Engineer: Let's take the two sequences first. The target is a YgiT-type zinc finger domain-containing protein from Eubacterium, possibly one domain of it: MELKMTFCPFCQEKHEVELRWENEQYRFDEIVVVYPKAVYYCDRTNNEFVSAGLESDNEEAAYRAYLDQHGRVVADDFEENIVYEEL
The binder is a 63-residue minibinder, and this is the first incumbent: MIVRIMLLKEDYYLIEARGRYYLGRDDRELIYLLIRLVGDPRRARAVARRVLREFRERAARRQ

Predicted structure:
Amino acid sequence: MELKMTFCPFCQEKHEVELRWENEQYRFDEIVVVYPKAVYYCDRTNNEFVSAGLESDNEEAAYRAYLDQHGRVVADDFEENIVYEEL
Amino acid sequence: MIVRIMLLKEDYYLIEARGRYYLGRDDRELIYLLIRLVGDPRRARAVARRVLREFRERAARRQ
Repeated sequence: MELKMTFCPFCQEKHEVELRWENEQYRFDEIVVVYPKAVYYCDRTNNEFVSAGLESDNEEAAYRAYLDQHGRVVADDFEENIVYEEL
Repeated sequence: MIVRIMLLKEDYYLIEARGRYYLGRDDRELIYLLIRLVGDPRRARAVARRVLREFRERAARRQ
């Protein structure tokens, strides 16, 4: 169990909330990925919320899931006539 | 999609959308969260401006 001290919107004060992960779908145009969305859980009110900072981390996690699924294919199919400088 | 935006104490914003609650610490985070939820930056910023104006007007009427 991972705890974080943050402002809780349901209690309207700072206290420890639990950091949890839930699989969620995210759509990149015509492609849907499943990624581990982070949420805060307040055990005083039995409610969940996502701060803007946590949602920024979720945005990155969704993008990484997309790259893991599709970026690897693109990297494997690089054309030989592409010149890499400094690599 | 229906979005409910609430002003909390200490200028925090709480957004309820798609069965989840999102917390913004200030106007910048409110705008960011709306862009994430709405997906259209122009529409999201328009919504934010209207909401922020409404909250400011309500505060002025309390004086």
Where does it sit?

Analyst: On a patch of mixed character. The target offers apolar and aromatic surface at F7, P9, F10, F49, V50 and A52, and acidic side chains at E22, E24, E48, E55 and E59. The binder's three strands cover the first group: L8, Y12, L14, Y21 and L23 all rest on it, and Y21 and L23 also pair backbone to backbone with the target's strand. R20 reaches the acids at 22, 24 and 48. Helix 1 lies over the target's helix through E29, Y32, L33 and R36. All of this is modelled: the structures and the changes in binding alike are predictions, and nothing here was measured.

Engineer: The first edit is I2R, in the loop at the binder's start. I2 has no steady contact with the target. What does arginine do there?

Analyst: It is predicted to boost binding, so I2R is carried forward. Yet R2 has no steady contact with the target either, so the contacts don't explain the gain.

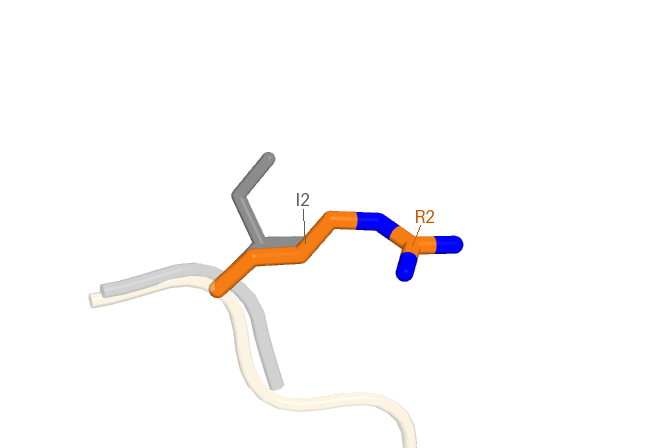
I2R in close-up, with the old side chain gray and the new one orange; no target residue is close enough to be drawn in blue. Here and below, any dashes link polar atoms that lie close in one sampled model; the text goes by what most predictions agree on, which may be fewer bonds.

Engineer: Next round, L8T/Y12F/L33W. L8 on strand 1 touches the target's P9 and Q12, Y12 on strand 2 covers F7, and L33 on helix 1 sits against A52 and E55. How does the trio fare?

Analyst: It is far inferior by the score, and the incumbent stays. The model can no longer place the binder with confidence, so there are no new contacts to read. One possible reason is that threonine is smaller and more polar than leucine, a poor match for P9, but the three edits can't be separated.

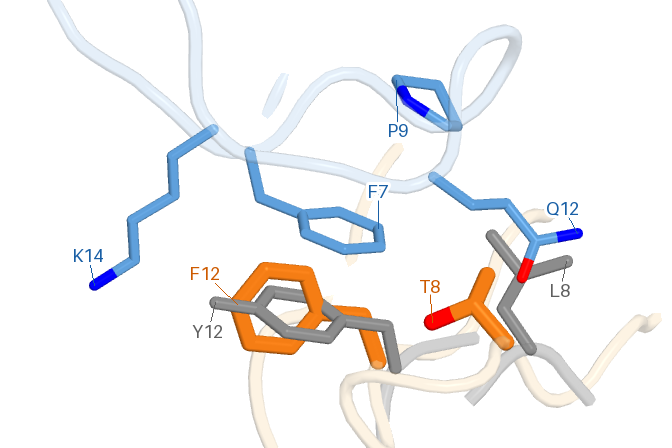
L8T and Y12F, laid onto the earlier design's pose, with target residues F7, P9, Q12 and K14.

Engineer: Now Y12K/L23I. Y12 is the residue over F7. L23, on strand 3, packs against F7, P9 and F49 and pairs through its backbone with V50 and A52.

Analyst: Predicted binding drops sharply, and the incumbent is kept. Again no reliable pose comes back. Lysine puts a charge where an aromatic ring had faced F7, which probably hurts; what the isoleucine adds to the loss is unknown.

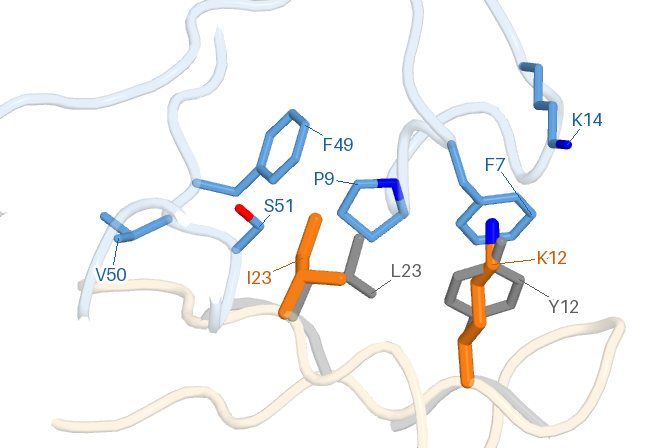
L23I and Y12K, laid onto the earlier design's pose, with target residues F7, P9, K14, F49, V50 and S51.

Engineer: Then Y12H/E29R/L33A. That changes the contact with F7 again, along with two helix 1 residues: E29, which touches A52, and L33, which touches A52 and E55.

Analyst: This one is far inferior by the score too, and is dropped. The binding pose is lost to the model. Alanine is much smaller than leucine and would likely cover less of A52, though any of the three edits could be to blame.

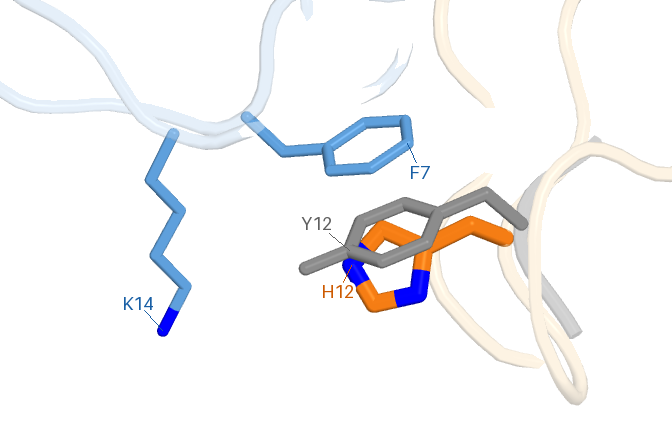
Y12H, laid onto the earlier design's pose, with target residues F7 and K14.

Engineer: The next pair is Y22H/E29K. Y22 on strand 3 lies against V50, and E29 is at A52 as before.

Analyst: The pair is predicted to diminish binding by a wide margin, so neither edit is kept. No dependable arrangement emerges. Histidine is smaller and more polar than tyrosine, which may suit V50 less well, but E29K reverses a charge in the same round and could matter as much.

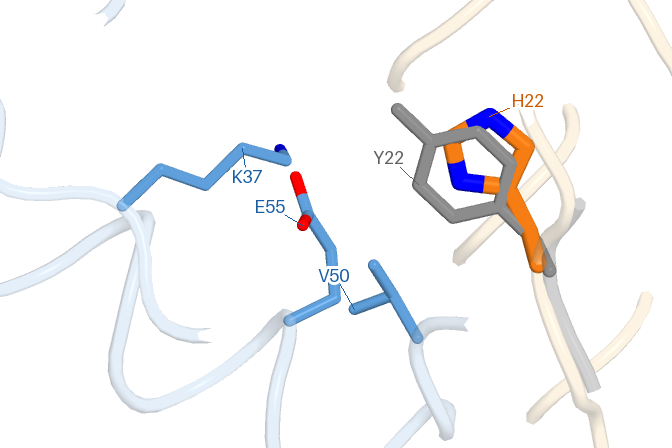
Y22H, laid onto the earlier design's pose, with target residues K37, V50 and E55.

Engineer: Strand 1 now, with L8M/K9N. L8 touches P9 and Q12. K9 packs on F7 and Q12, and hydrogen-bonds with Q12 through both its backbone and its side chain.

Analyst: It is inferior by the score, clearly but not drastically, and the incumbent stands. Here the pose survives. M8 keeps both of L8's contacts, while N9 has no steady contact at all; elsewhere, the binder's R4 comes to rest against E85. The loss fits asparagine being shorter than lysine and unable to keep hold of Q12, although the methionine isn't tested by itself.

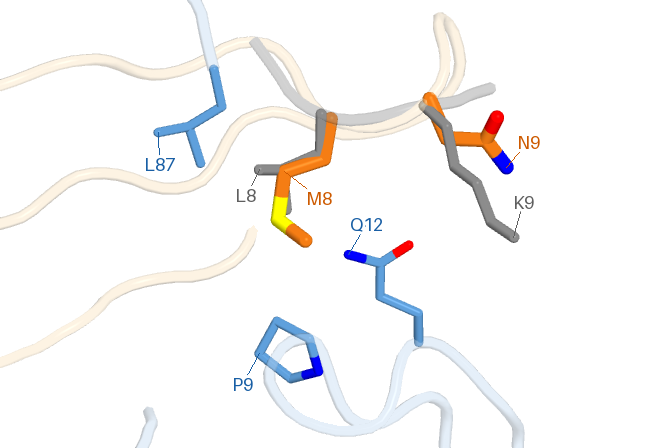
L8M and K9N, with the old binder laid onto the new pose and target residues P9, Q12 and L87.

Engineer: Next, L23F/L33V/R36N. L23 covers F7, P9 and F49; L33 covers A52 and E55; and R36, further along helix 1, forms a salt bridge with E55, packs on E59 and hydrogen-bonds to Y26.

Analyst: Predicted binding falls a long way, and nothing is carried forward. The model has no trustworthy pose for it. Asparagine has no charge to offer E55, a likely cost, but two apolar contacts change at the same time.

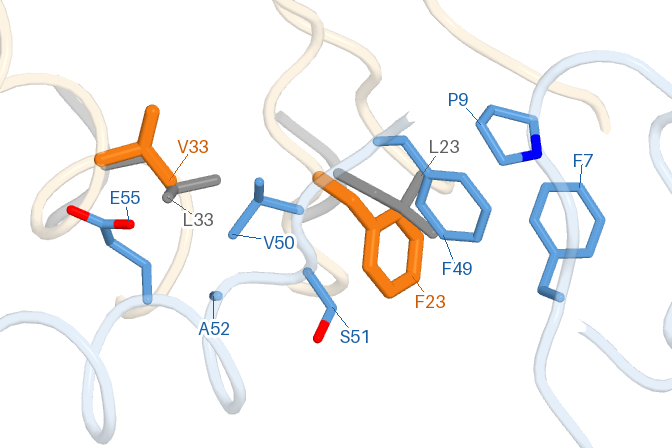
L23F and L33V, laid onto the earlier design's pose, with target residues F7, P9, F49, V50, S51, A52 and E55.

Engineer: Two neighbors on strand 3 change together in Y22I/L23N: the tyrosine on V50, and the leucine among F7, P9 and F49.

Analyst: The double edit is far inferior by the score, and the incumbent holds. Once more the placement can't be trusted. Asparagine is polar, and so probably a poor partner for F7, P9 and F49; the isoleucine's share is unresolved.

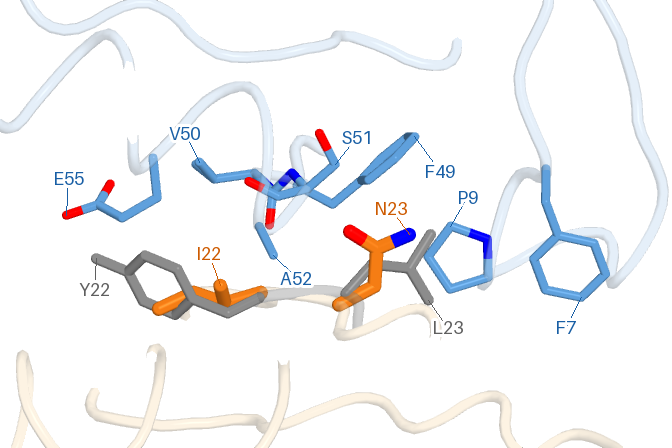
L23N and Y22I, laid onto the earlier design's pose, with target residues F7, P9, F49, V50, S51, A52 and E55.

Engineer: More of strand 3 now: R20K/Y21L/L23G. R20 forms salt bridges with E22, E24 and E48, despite having K37's like charge nearby. Y21 packs on F10 and F49 and pairs through its backbone with V50. L23 is as before.

Analyst: That is predicted to diminish binding severely, and it is set aside. No firm pose is found. Lysine at least keeps R20's positive charge, whereas glycine removes L23's side chain altogether, so the apolar loss is a plausible cause, if not a proven one.

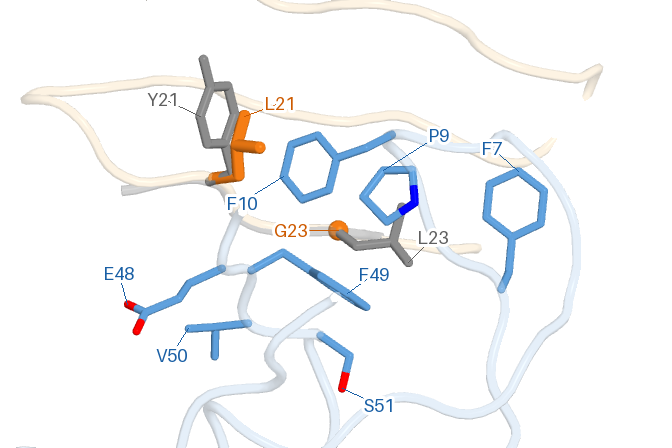
L23G and Y21L, laid onto the earlier design's pose, with target residues F7, P9, F10, E48, F49, V50 and S51.

Engineer: A single edit this time, L14M on strand 2. L14 touches P9.

Analyst: The score barely moves. It is about level with the incumbent, which stays in place. M14 still touches P9, though the pose shifts. Methionine is apolar and close to leucine in size, which probably explains why so little changes.

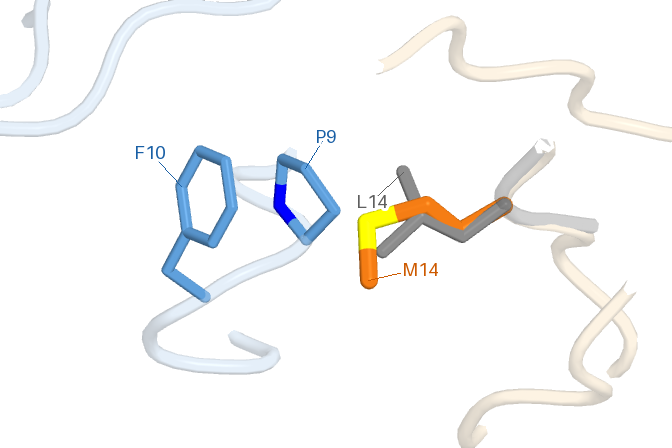
L14M in close-up, with target residues P9 and F10.

Engineer: Another single edit: E29S, at the helix 1 position that packs on A52.

Analyst: It is far inferior by the score, so E29 remains. The pose shifts, and S29 only just reaches A52. Serine is smaller, which fits the thinner contact, but one weakened contact hardly accounts for so large a drop.

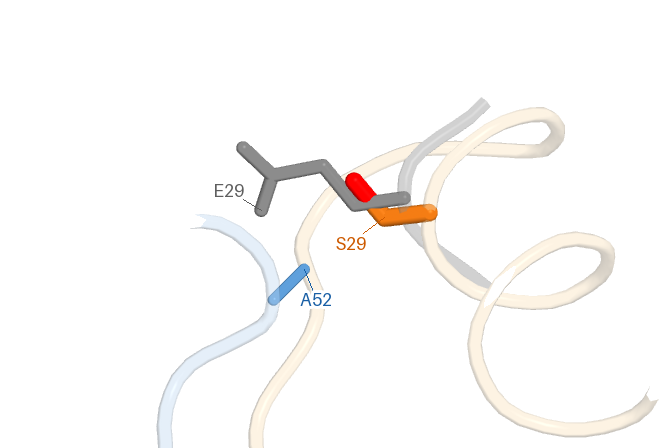
E29S in close-up, with target residue A52.

Engineer: Now L7P/Y32W. L7, on strand 1, has no steady contact with the target. Y32, on helix 1, packs on A52, E55 and S56 and hydrogen-bonds to E59 and to the backbone of S56.

Analyst: Together they are predicted to boost binding, and both are carried forward. W32 keeps the packing on A52, E55 and S56 but gives up both hydrogen bonds. R36 now forms its salt bridge with E59 and loses its hydrogen bond to Y26. Tryptophan's larger aromatic surface may repay the lost bonds. P7 still touches nothing steadily, and the round can't say how much of the gain belongs to it.

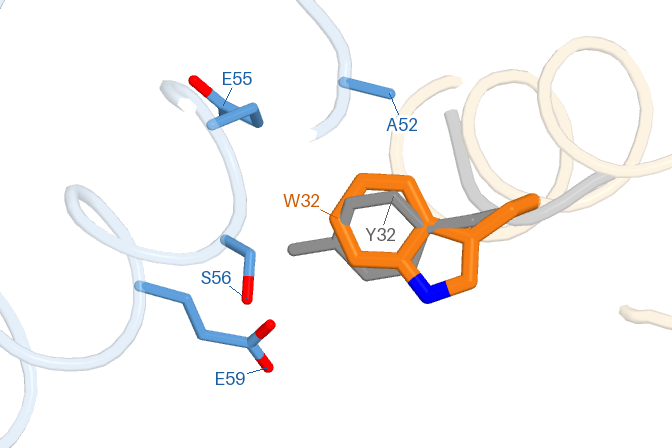
Y32W in close-up, with target residues A52, E55, S56 and E59.

Engineer: With that as the incumbent, the next round is L33F/R36K. L33 now touches A52, and R36 holds E59.

Analyst: It is inferior by the score, and the incumbent stays. Oddly, the edited residues gain contacts: F33 reaches S51, A52 and E55, and K36 forms salt bridges with both E55 and E59. The only listed loss is the binder's Y22 moving off E55. The contacts don't explain this result.

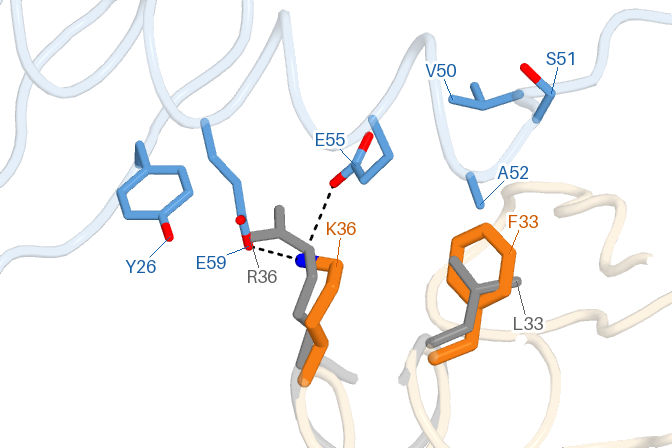
L33F and R36K in close-up, with target residues Y26, V50, S51, A52, E55 and E59.

Engineer: What about L33V/R43N? L33 is on A52, while R43, on helix 2, has no steady contact.

Analyst: This pair is also predicted to diminish binding, by a plain margin, and isn't adopted. V33 still packs on A52, and N43 touches nothing steadily. Valine is smaller than leucine and may fill the spot less well, but R43N could share the blame.

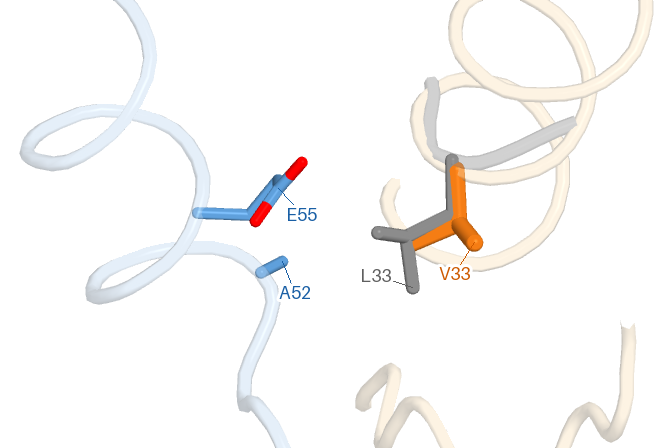
L33V in close-up, with target residues A52 and E55.

Engineer: Three edits away from the contacts come next: M1L in the opening loop, V38I on helix 1 and V51A on helix 2. None of the old residues holds the target steadily.

Analyst: The set is superior by the score, and all three edits join the incumbent. The new residues make no steady contacts either, though the pose shifts. Nothing at the interface explains the gain, or says which edit matters.

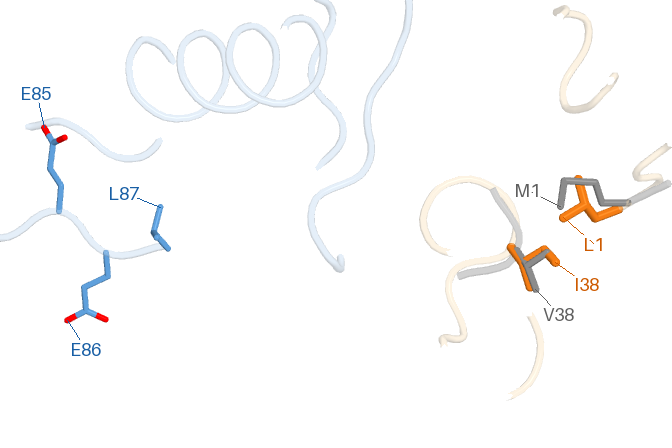
M1L and V38I in close-up, with target residues E85, E86 and L87.

Engineer: Back to the tyrosine over F7, this time with Y12R alone.

Analyst: Predicted binding collapses, and Y12 stays. The model can't settle on a pose. With no other edit in the round, the loss belongs to this position: a charged, non-aromatic side chain probably makes a poor partner for F7.

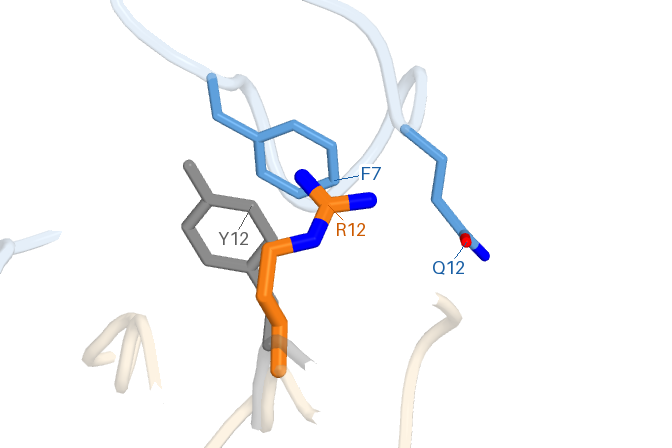
Y12R, laid onto the earlier design's pose, with target residues F7 and Q12.

Engineer: And R20F/L23N? That takes away the arginine that bridges to E22, E24 and E48, and the leucine on F7, P9 and F49.

Analyst: It is far inferior by the score, and the incumbent is unchanged. No confident placement survives. Phenylalanine can't answer three acidic residues with a charge, a likely cost, but L23N changes the apolar contact in the same round.

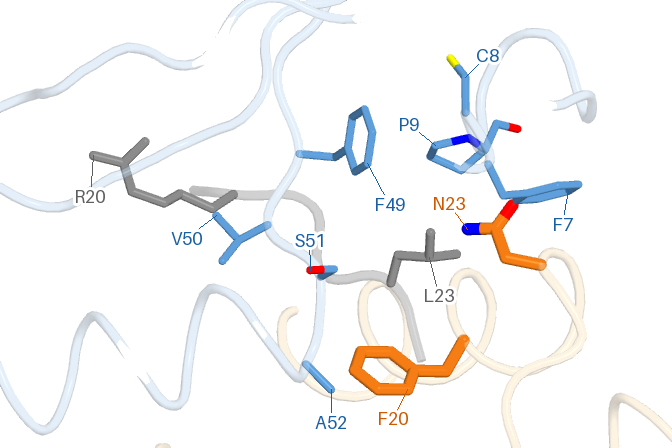
L23N and R20F, laid onto the earlier design's pose, with target residues F7, C8, P9, F49, V50, S51 and A52.

Engineer: So which design does the run end on?

Analyst: The incumbent from the M1L/V38I/V51A round, which is the best overall and far superior to the start by the score. It carries six changes, I2R, L7P, Y32W, M1L, V38I and V51A, and only W32 touches the target steadily: LRVRIMPLKEDYYLIEARGRYYLGRDDRELIWLLIRLIGDPRRARAVARRALREFRERAARRQ

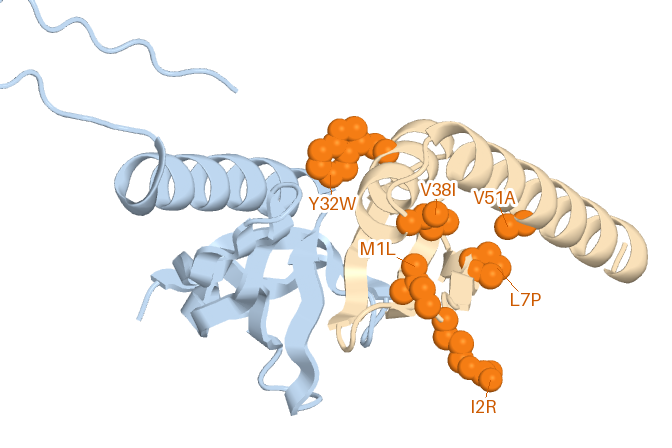
The whole final complex, with the target in pale blue, the binder in pale orange and the side chains that differ from the start as orange spheres.

Engineer: What does this target want from a binder, then?

Analyst: The predictions favor an apolar and aromatic strand face with charge at its edge. Y12 is the firmest lesson: arginine alone there is enough to lose the pose, and lysine and histidine fail in company, so keep an aromatic ring over F7 and avoid charge. Even phenylalanine sits in a failed trio, so tyrosine is the safe choice. L23 belongs among F7, P9 and F49; isoleucine, phenylalanine, asparagine and glycine all appear in failed rounds, though never alone. Position 14 is more forgiving, since methionine does about as well as leucine on P9.

For charge, the predictions favor keeping R20 facing E22, E24 and E48, and K9 on Q12, though their replacements were only tried alongside other edits. On helix 1, E29 is worth keeping, since serine alone costs a great deal for reasons the contacts don't show. Tryptophan at 32 looks good over A52, E55 and S56, with L7P as a possible contributor. Leucine at 33 outlasts larger and smaller replacements, all tested in combination. An arginine at 36 suits E55 and E59, but the lysine round shows that more contacts don't guarantee a better score.

Finally, leave room for edits away from the interface. Two of the three rounds that improved the prediction touch nothing on the target, and why they help remains open.